User: The target is a phage portal protein from Aneurinibacillus.

Target sequence: MIILQPGFEGAVRSKLGVSQKELPDSEINTPFLVDRAEADVIRRVPEYATLTDPLDKLNLQDAVITYIAMMIAPSMVRRLKYKVKTIDVSWEKEKVDWEAFAARLRDEYEGLICELTGYDSPLVGRIDVEPRNTL

Starting binder: SDEAIKEAFKPLLNFDVEGSSPIYSAKKVYIALKRAGEYSPKYAKLLEKFSEELEKVKNEEELRELAKEFIEEAKELLNQ

Co-folded model of the target and the binder:
């Protein structure tokens, strides 16, 4: 792991509002999710290794965690249905609108990237009147 | 003034650290101390101490414990 610290799986679950039973560490800490999330954040924030502000460093970790949660969220219905059938996991979260939740996580992710780079997020910036304040 | 400092710490007063992610908790502490530090040197100094301790954190559990410690220190200063 480049950006993430040990125990990050709990923060992913917190973003999704799920328990360890509903989403164990083995379904989060996979090379596909972790390596992809860190690679995307590094691509979006190429200066990641030189950040000095403690809040920027926390936001960097939070961006990777949020990206992972965003990737998992659309699959939560399928994951929960499987577990209800096999290991008696809670039924209550099957009714969550995980697509809407994934969209909110995407907004949060883009907001964190905006904080780290100073660029307007497409979802936060509204582009209102001026894209990137070029005028 | 005291009102701006109280407003800066309002999000921390009933904050459930155990029910929140350590990163979210640490961000709330950092932001509150930064805002209060604009009005009072003692909170700016507490922010410097928090920042130094953040450099030493090696995992999410240490981060949670650090956030808990500094929430309590901030509350103690607020009650002086």
């Amino acid at each position: 792991m480049i950006i993430l610290q040990p125990g990050f799986e709990g923060a992913v679950r917190s973003k999704l509002g799920v328990s360890q039973k509903e989403l164990p560490d083995s379904e989060i800490n996979t090379p596909f999710l972790v390596d992809r999330a860190e690679a995307d954040v590094i691509r979006r924030v190429p200066e990641y290794a030189t950040l000095t502000d403690p809040l920027d460093k926390l936001n960097l970790q939070d961006a990777v965690i949020t990206y992972i949660a965003m990737m998992i969220a659309p699959s939560m219905v399928r994951r929960l249905k499987y577990k209800v059938k096999t290991i008696d996991v809670s039924w209550e979260k099957e009714k969550v609108d995980w697509e809407a939740f994934a969209a909110r996580l995407r907004d949060e992710y883009e907001g964190l990237i905006c904080e780290l780079t100073g660029y307007d997020s497409p979802l936060v910036g509204r582009i209102d009147v001026e894209p990137r304040n070029t005028l | 003034s005291d009102e701006a400092i109280k407003e800066a710490f309002k999000p921390l007063l009933n904050f459930d650290v155990e029910g929140s992610s350590p990163i979210y908790s640490a961000k709330k502490v950092y932001i509150a101390l930064k805002r209060a530090g604009e009005y009072s040197p003692k909170y700016a100094k507490l922010l410097e101490k928090f920042s130094e301790e953040l450099e030493k954190v090696k995992n999410e559990e240490e981060l949670r414990e650090l956030a808990k410690e500094f929430i309590e220190e901030a509350k103690e200063l607020l009650n002086q």

All structures and binding effects here are predictions from computer models of the interface, not measurements.

Is the A26L variant an improvement over the starting design for binding the target?

Advisor: No, it is predicted to be a large step backward. Binder A26, in helix 2, rests against target L58. Leucine still reaches L58, but farther away binder N59 loses target P6, and binder E60 trades target F8 for G10. The larger side chain probably disturbs a close fit. The starting design remains the parent.

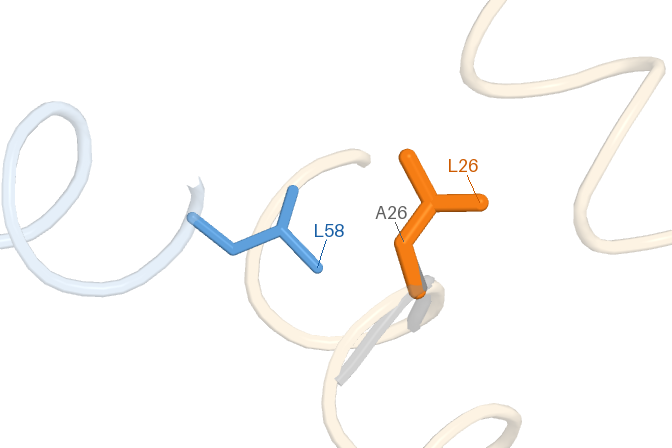
A26L beside target L58, with the old binder overlaid on the new pose, the old side chain gray, the new one orange and the target residue blue. Each close-up shows one of several predicted models, with close polar atoms joined by dashes; the text counts only contacts that most of the models share.

User: Consider K27L. Does it raise, lower or preserve binding?

Advisor: It lowers predicted binding sharply. Binder K27, also in helix 2, lies against target L55 and L58, hydrogen-bonds to target N59 and forms a salt bridge with target D62. With leucine, no reliable bound arrangement emerges. Leucine offers a greasy surface but no charged tip, which likely explains the loss.

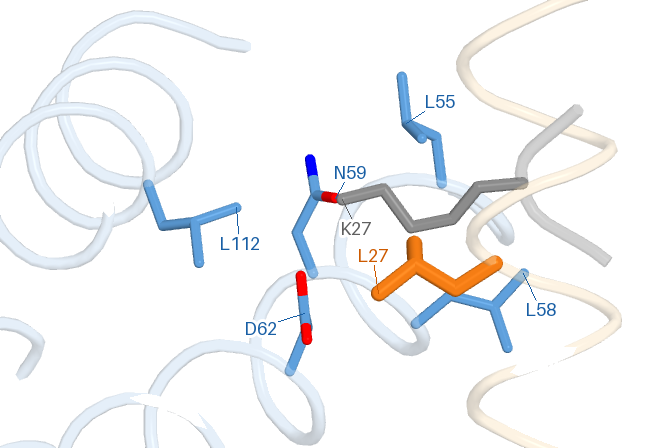
K27L with target L55, L58, N59, D62 and L112.

User: After E55A, does the binder hold the target more or less avidly?

Advisor: Apparently neither; predicted binding looks about the same. Binder E55, in helix 3, forms a salt bridge with target K57, while alanine makes no lasting contact. The bridge seems to add little, perhaps because water competes well for both charges. The parent keeps E55.

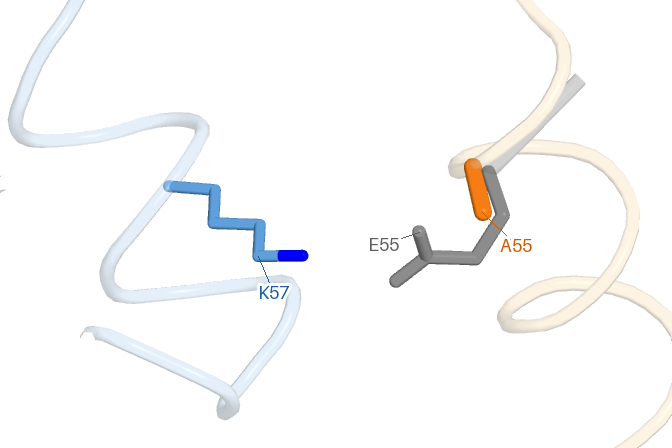
E55A with target K57.

User: Would ordering E60Q give me a better binder than I have now?

Advisor: Yes, a better binder, according to the prediction. Binder E60, in helix 4, makes a backbone-to-backbone hydrogen bond with target P6 and touches target G7 and F8. Glutamine keeps the P6 bond and the G7 contact, gives up F8, and adds hydrogen bonds to target Q5 and Q61. Its neutral amide can donate as well as accept hydrogen bonds, which may suit these uncharged neighbors better than a carboxylate does. This variant becomes the parent.

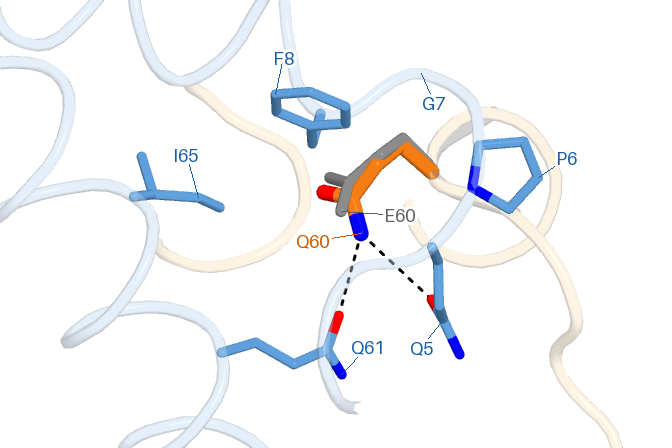
E60Q with target Q5, P6, G7, F8, Q61 and I65.

User: With I23R, A26Y and V57H together, does the binder become less sticky toward the target?

Advisor: Yes, far less sticky in the prediction. In the parent, binder I23 in helix 2 sits against target Q61 and D62, binder A26 meets target L58, and the backbone of binder loop residue V57 hydrogen-bonds to target Q5. The variant has no dependable pose. Crowding by tyrosine would fit the A26L result, but the three effects cannot be separated.

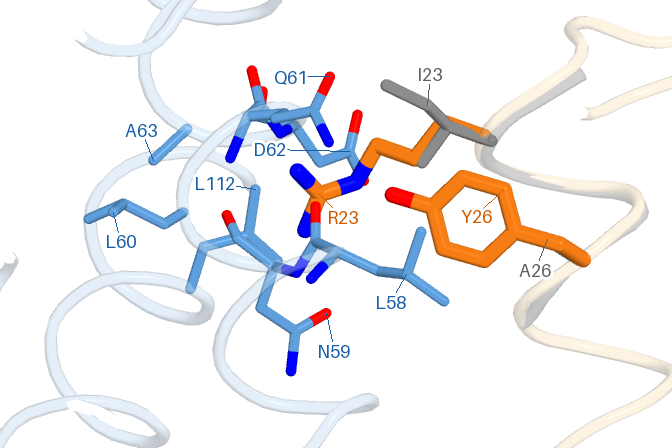
I23R and A26Y, overlaid on the parent's pose, near target L58, N59, Q61 and D62.

User: Does A26F improve on the parent?

Advisor: No, the model makes it a big step backward. Phenylalanine touches target L58 as alanine does, but the binder shifts, breaking the salt bridge from binder E55 to target K57 and the hydrogen bond from binder Q60 to target Q5. As with leucine, the extra bulk seems to be accommodated only by upsetting the rest of the interface.

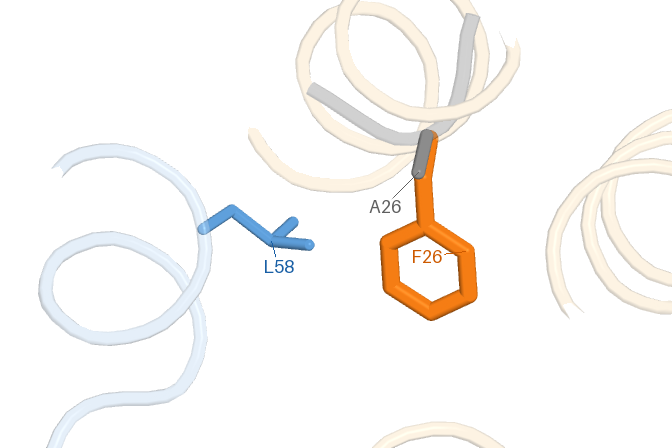
A26F with target L58.

User: Take K27N. Is binding raised, lowered or preserved?

Advisor: Greatly lowered, the prediction says, and the binder finds no convincing position on the target. Asparagine is polar, but it is short and neutral. It probably cannot reach along target L55 and L58 to N59 as lysine does, and it cannot form the salt bridge with target D62. Polarity alone does not appear to be enough.

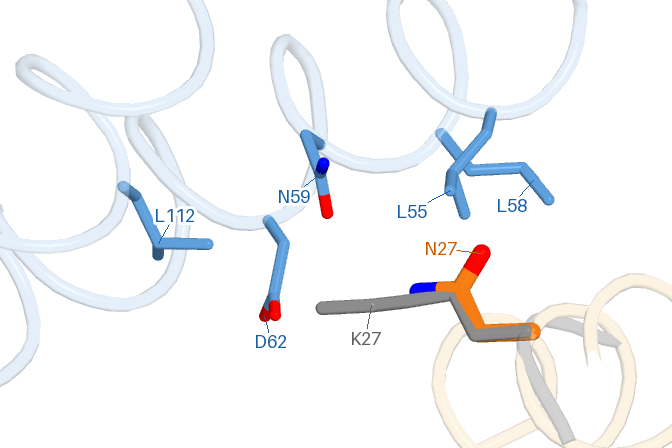
K27N, overlaid on the parent's pose, with target L55, L58, N59, D62 and L112.

User: After S21I, A26K and N59R, is binding more or less avid?

Advisor: Much less avid, it seems from the model. The parent's loop residues S21 and N59 touch target A11 and P6, respectively, and its A26 touches target L58. With larger side chains at all three sites, no trustworthy complex forms. A long, charged lysine against target L58 is a plausible culprit, though either loop mutation could contribute.

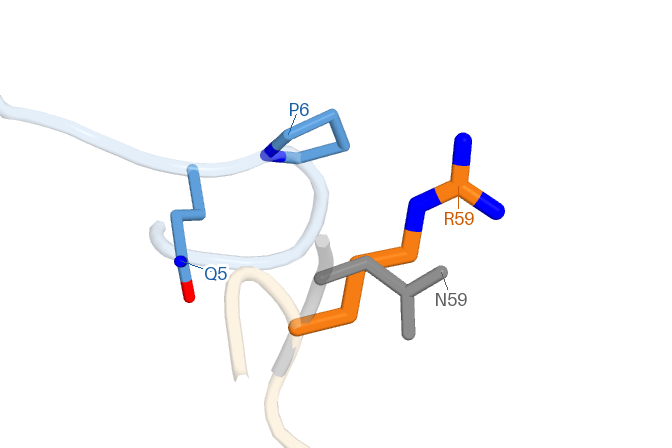
N59R, overlaid on the parent's pose, with target Q5 and P6.

User: Would ordering Y30L, L54V and V57N together get me a better binder?

Advisor: No, a much worse one is expected. Binder Y30, in helix 2, lies on target P54 and L55 and hydrogen-bonds to target D53. Leucine keeps the packing but has no hydroxyl for that bond. In helix 3, binder L54 only grazes target P54 and L58, whereas valine settles against L58. Binder N57 just brushes target Q5, without the parent's backbone bond.

Elsewhere, binder S21, A26 and Q60 lose their contacts with target A11, L58 and Q5, respectively. The lost hydrogen bonds may matter, but no single mutation can be blamed.

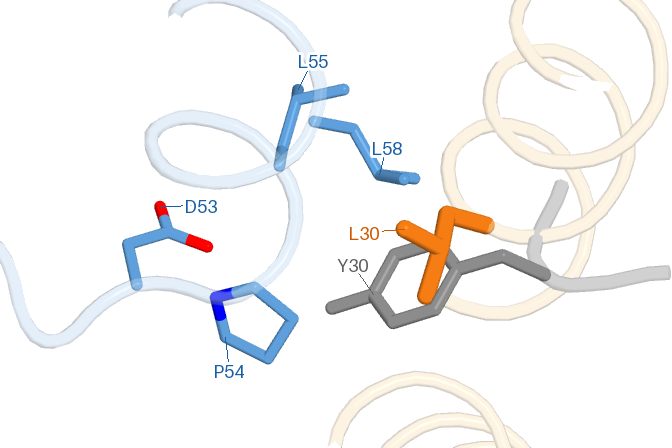
Y30L with target D53, P54, L55 and L58.

User: Does K27Y make the binder less sticky?

Advisor: Yes, its predicted stickiness falls steeply, and the model cannot place it with confidence. Tyrosine could in principle cover target L55 and L58 and offer a hydrogen bond to target N59. However, its ring is rigid and it has no positive charge for target D62, so it seems a poor stand-in for lysine.

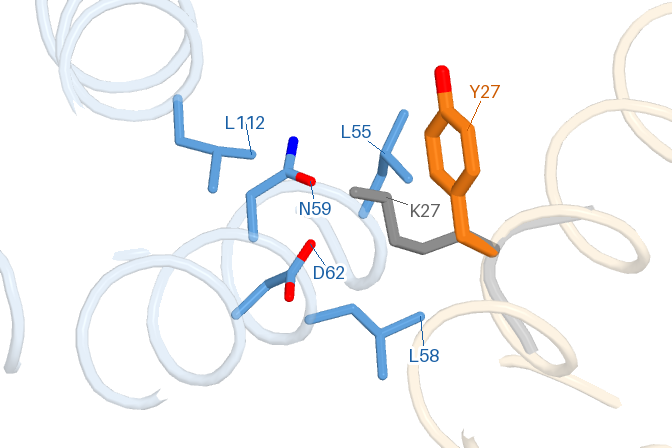
K27Y, overlaid on the parent's pose, with target L55, L58, N59, D62 and L112.

User: Is the variant with A26R, E55D and Q60L an improvement over the parent?

Advisor: No, it is computed to be a major step backward, with no reliable pose. Arginine puts bulk and charge where alanine meets target L58. Aspartate shortens the side chain that pairs with target K57, and leucine removes the amide at binder Q60, which bonds to target Q5 and Q61. Since E55A is tolerated, the other two mutations are likelier causes, though neither is isolated.

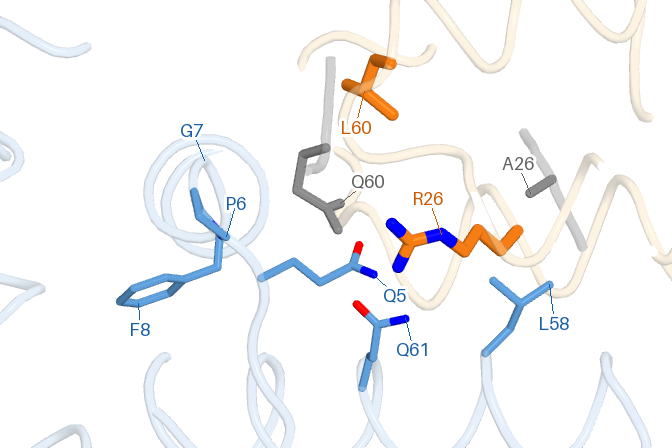
Q60L and A26R, overlaid on the parent's pose, with target Q5, P6, G7, F8, L58 and Q61.

User: Consider E55Q. Does it raise, lower or preserve binding?

Advisor: It roughly preserves predicted binding. Glutamine has glutamate's length without its charge, and the salt bridge to target K57 disappears with no stable contact in its place. This agrees with E55A in suggesting that the bridge is dispensable. The parent is unchanged.

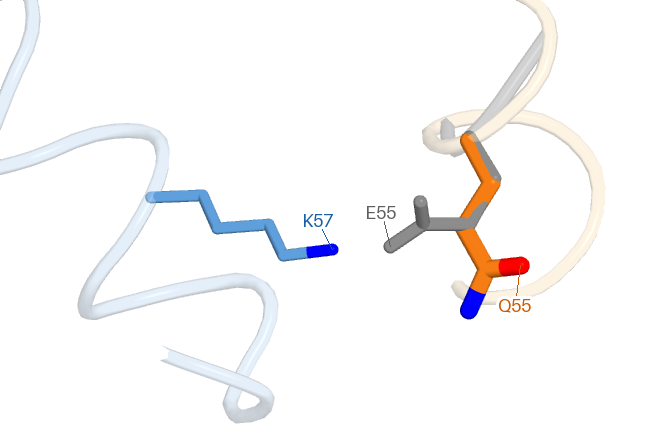
E55Q with target K57.

User: After P22G, Y24E and K58E, does the binder bind more or less avidly?

Advisor: More avidly, the prediction suggests, although the mutated sites hardly meet the target. Binder position 22, in helix 2, has no persistent contact before or after. Nearby E24 skims target S14, where tyrosine has no lasting partner. Binder loop position 58 grazes target Q5 and P6 as either lysine or glutamate.

Other contacts rearrange. Binder I31 gains target L55, binder K27 leaves L55 and presses against target D62, and binder Q60 loses its bond to target Q5. Helix 2 may be seated a little differently, but the contacts do not clearly explain the gain or single out a mutation. All three join E60Q in the new parent.

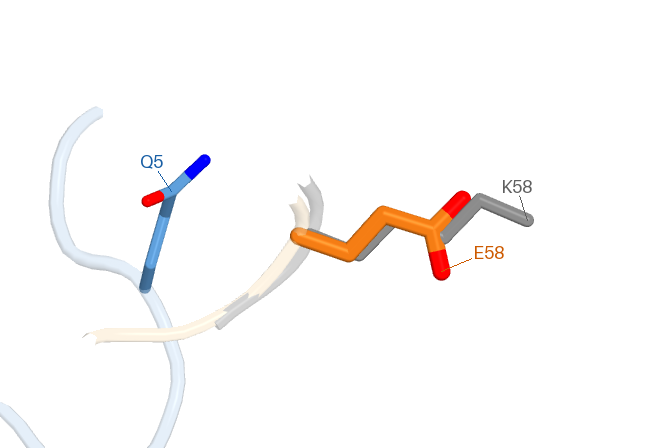
K58E with target Q5.

User: Would ordering K27V give me a better binder than this parent?

Advisor: No, a worse binder is predicted. Valine sits against target L55 and L58, and binder S51 picks up target P54, but lysine's hydrogen bond to target N59 and salt bridge with target D62 are gone. Nonpolar contact apparently does not make up for them. The drop is milder than for the other K27 mutations, but the parent also differs, so valine is not necessarily the better substitute.

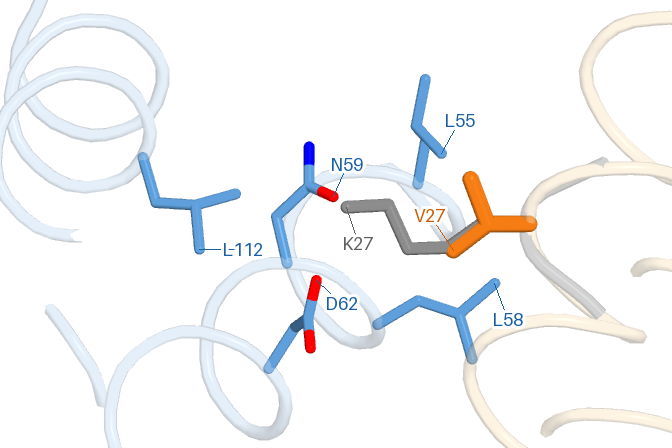
K27V with target L55, L58, N59, D62 and L112.

User: With L63A, does the binder become less sticky?

Advisor: No, it is modelled as about equally sticky. Binder L63, in helix 4, touches target L58, while alanine has no consistent contact. Binder Q60 also loses its hydrogen bond to target Q61. Neither interaction seems essential, perhaps because helix 2 supplies the main packing around target L58. The parent keeps L63.

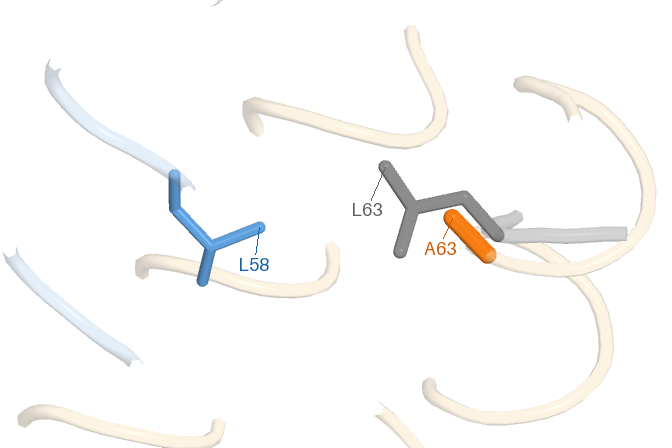
L63A with target L58.

User: Is V57A an improvement over the parent?

Advisor: No, it is predicted to be on par. This binder loop residue bonds to target Q5 through its backbone, which alanine does too, so the valine side chain seems unnecessary. The bond from binder Q60 to target Q61 and the contact between binder L63 and target L58 both lapse, again at no clear cost. The parent keeps V57.

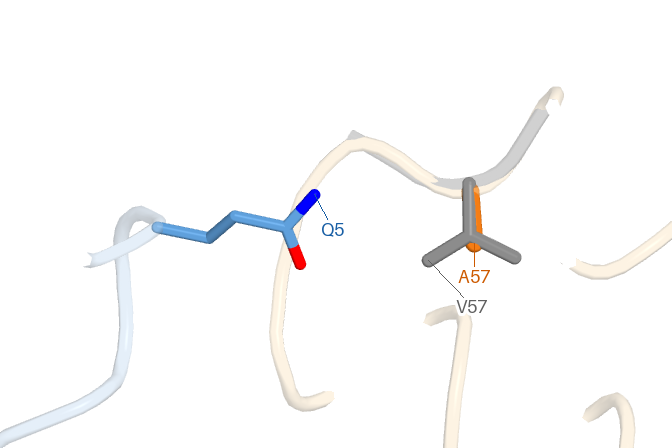
V57A with target Q5.

User: Which design is best overall, and what does this target want from a binder?

Advisor: The best carries P22G, Y24E, K58E and E60Q. It is predicted to bind far better than the starting design, and its interface is modelled with confidence.

Final binder: SDEAIKEAFKPLLNFDVEGSSGIESAKKVYIALKRAGEYSPKYAKLLEKFSEELEKVENQEELRELAKEFIEEAKELLNQ

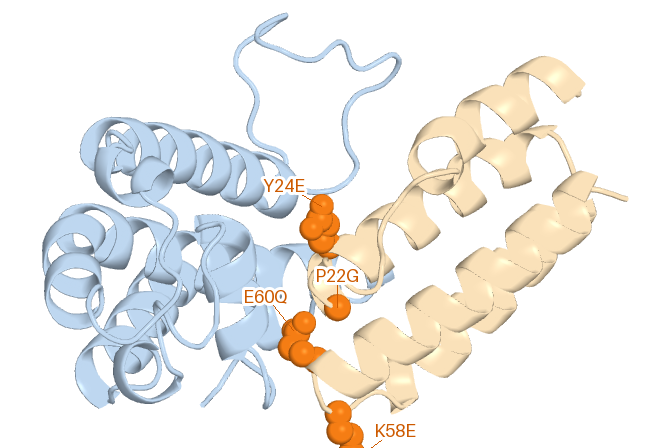
The final complex, with the target pale blue, the binder pale orange and the side chains that differ from the start as orange spheres.

The predictions favor a binder whose helix 2 fits closely over target L55 and L58. They favor a small alanine at binder position 26, facing target L58, and lysine at 27, with the reach and charge to engage target N59 and D62. Binder I23 and I31 add nonpolar packing, and Y30 combines packing with a hydrogen bond to target D53, though none of these three is tested alone.

At the target's Q5 to G7 loop, the predictions favor glutamine over glutamate at binder position 60, and the best design keeps backbone hydrogen bonds from positions 57 and 60. The individual bonds from Q60 to target Q5 and Q61 appear expendable. Binder G22, E24 and E58 are supported only as a set. Positions 55, 57 and 63 each tolerate alanine, so their side chains seem to carry little of the interface. The clearest things to avoid are extra bulk at binder position 26 and an uncharged replacement for lysine at 27.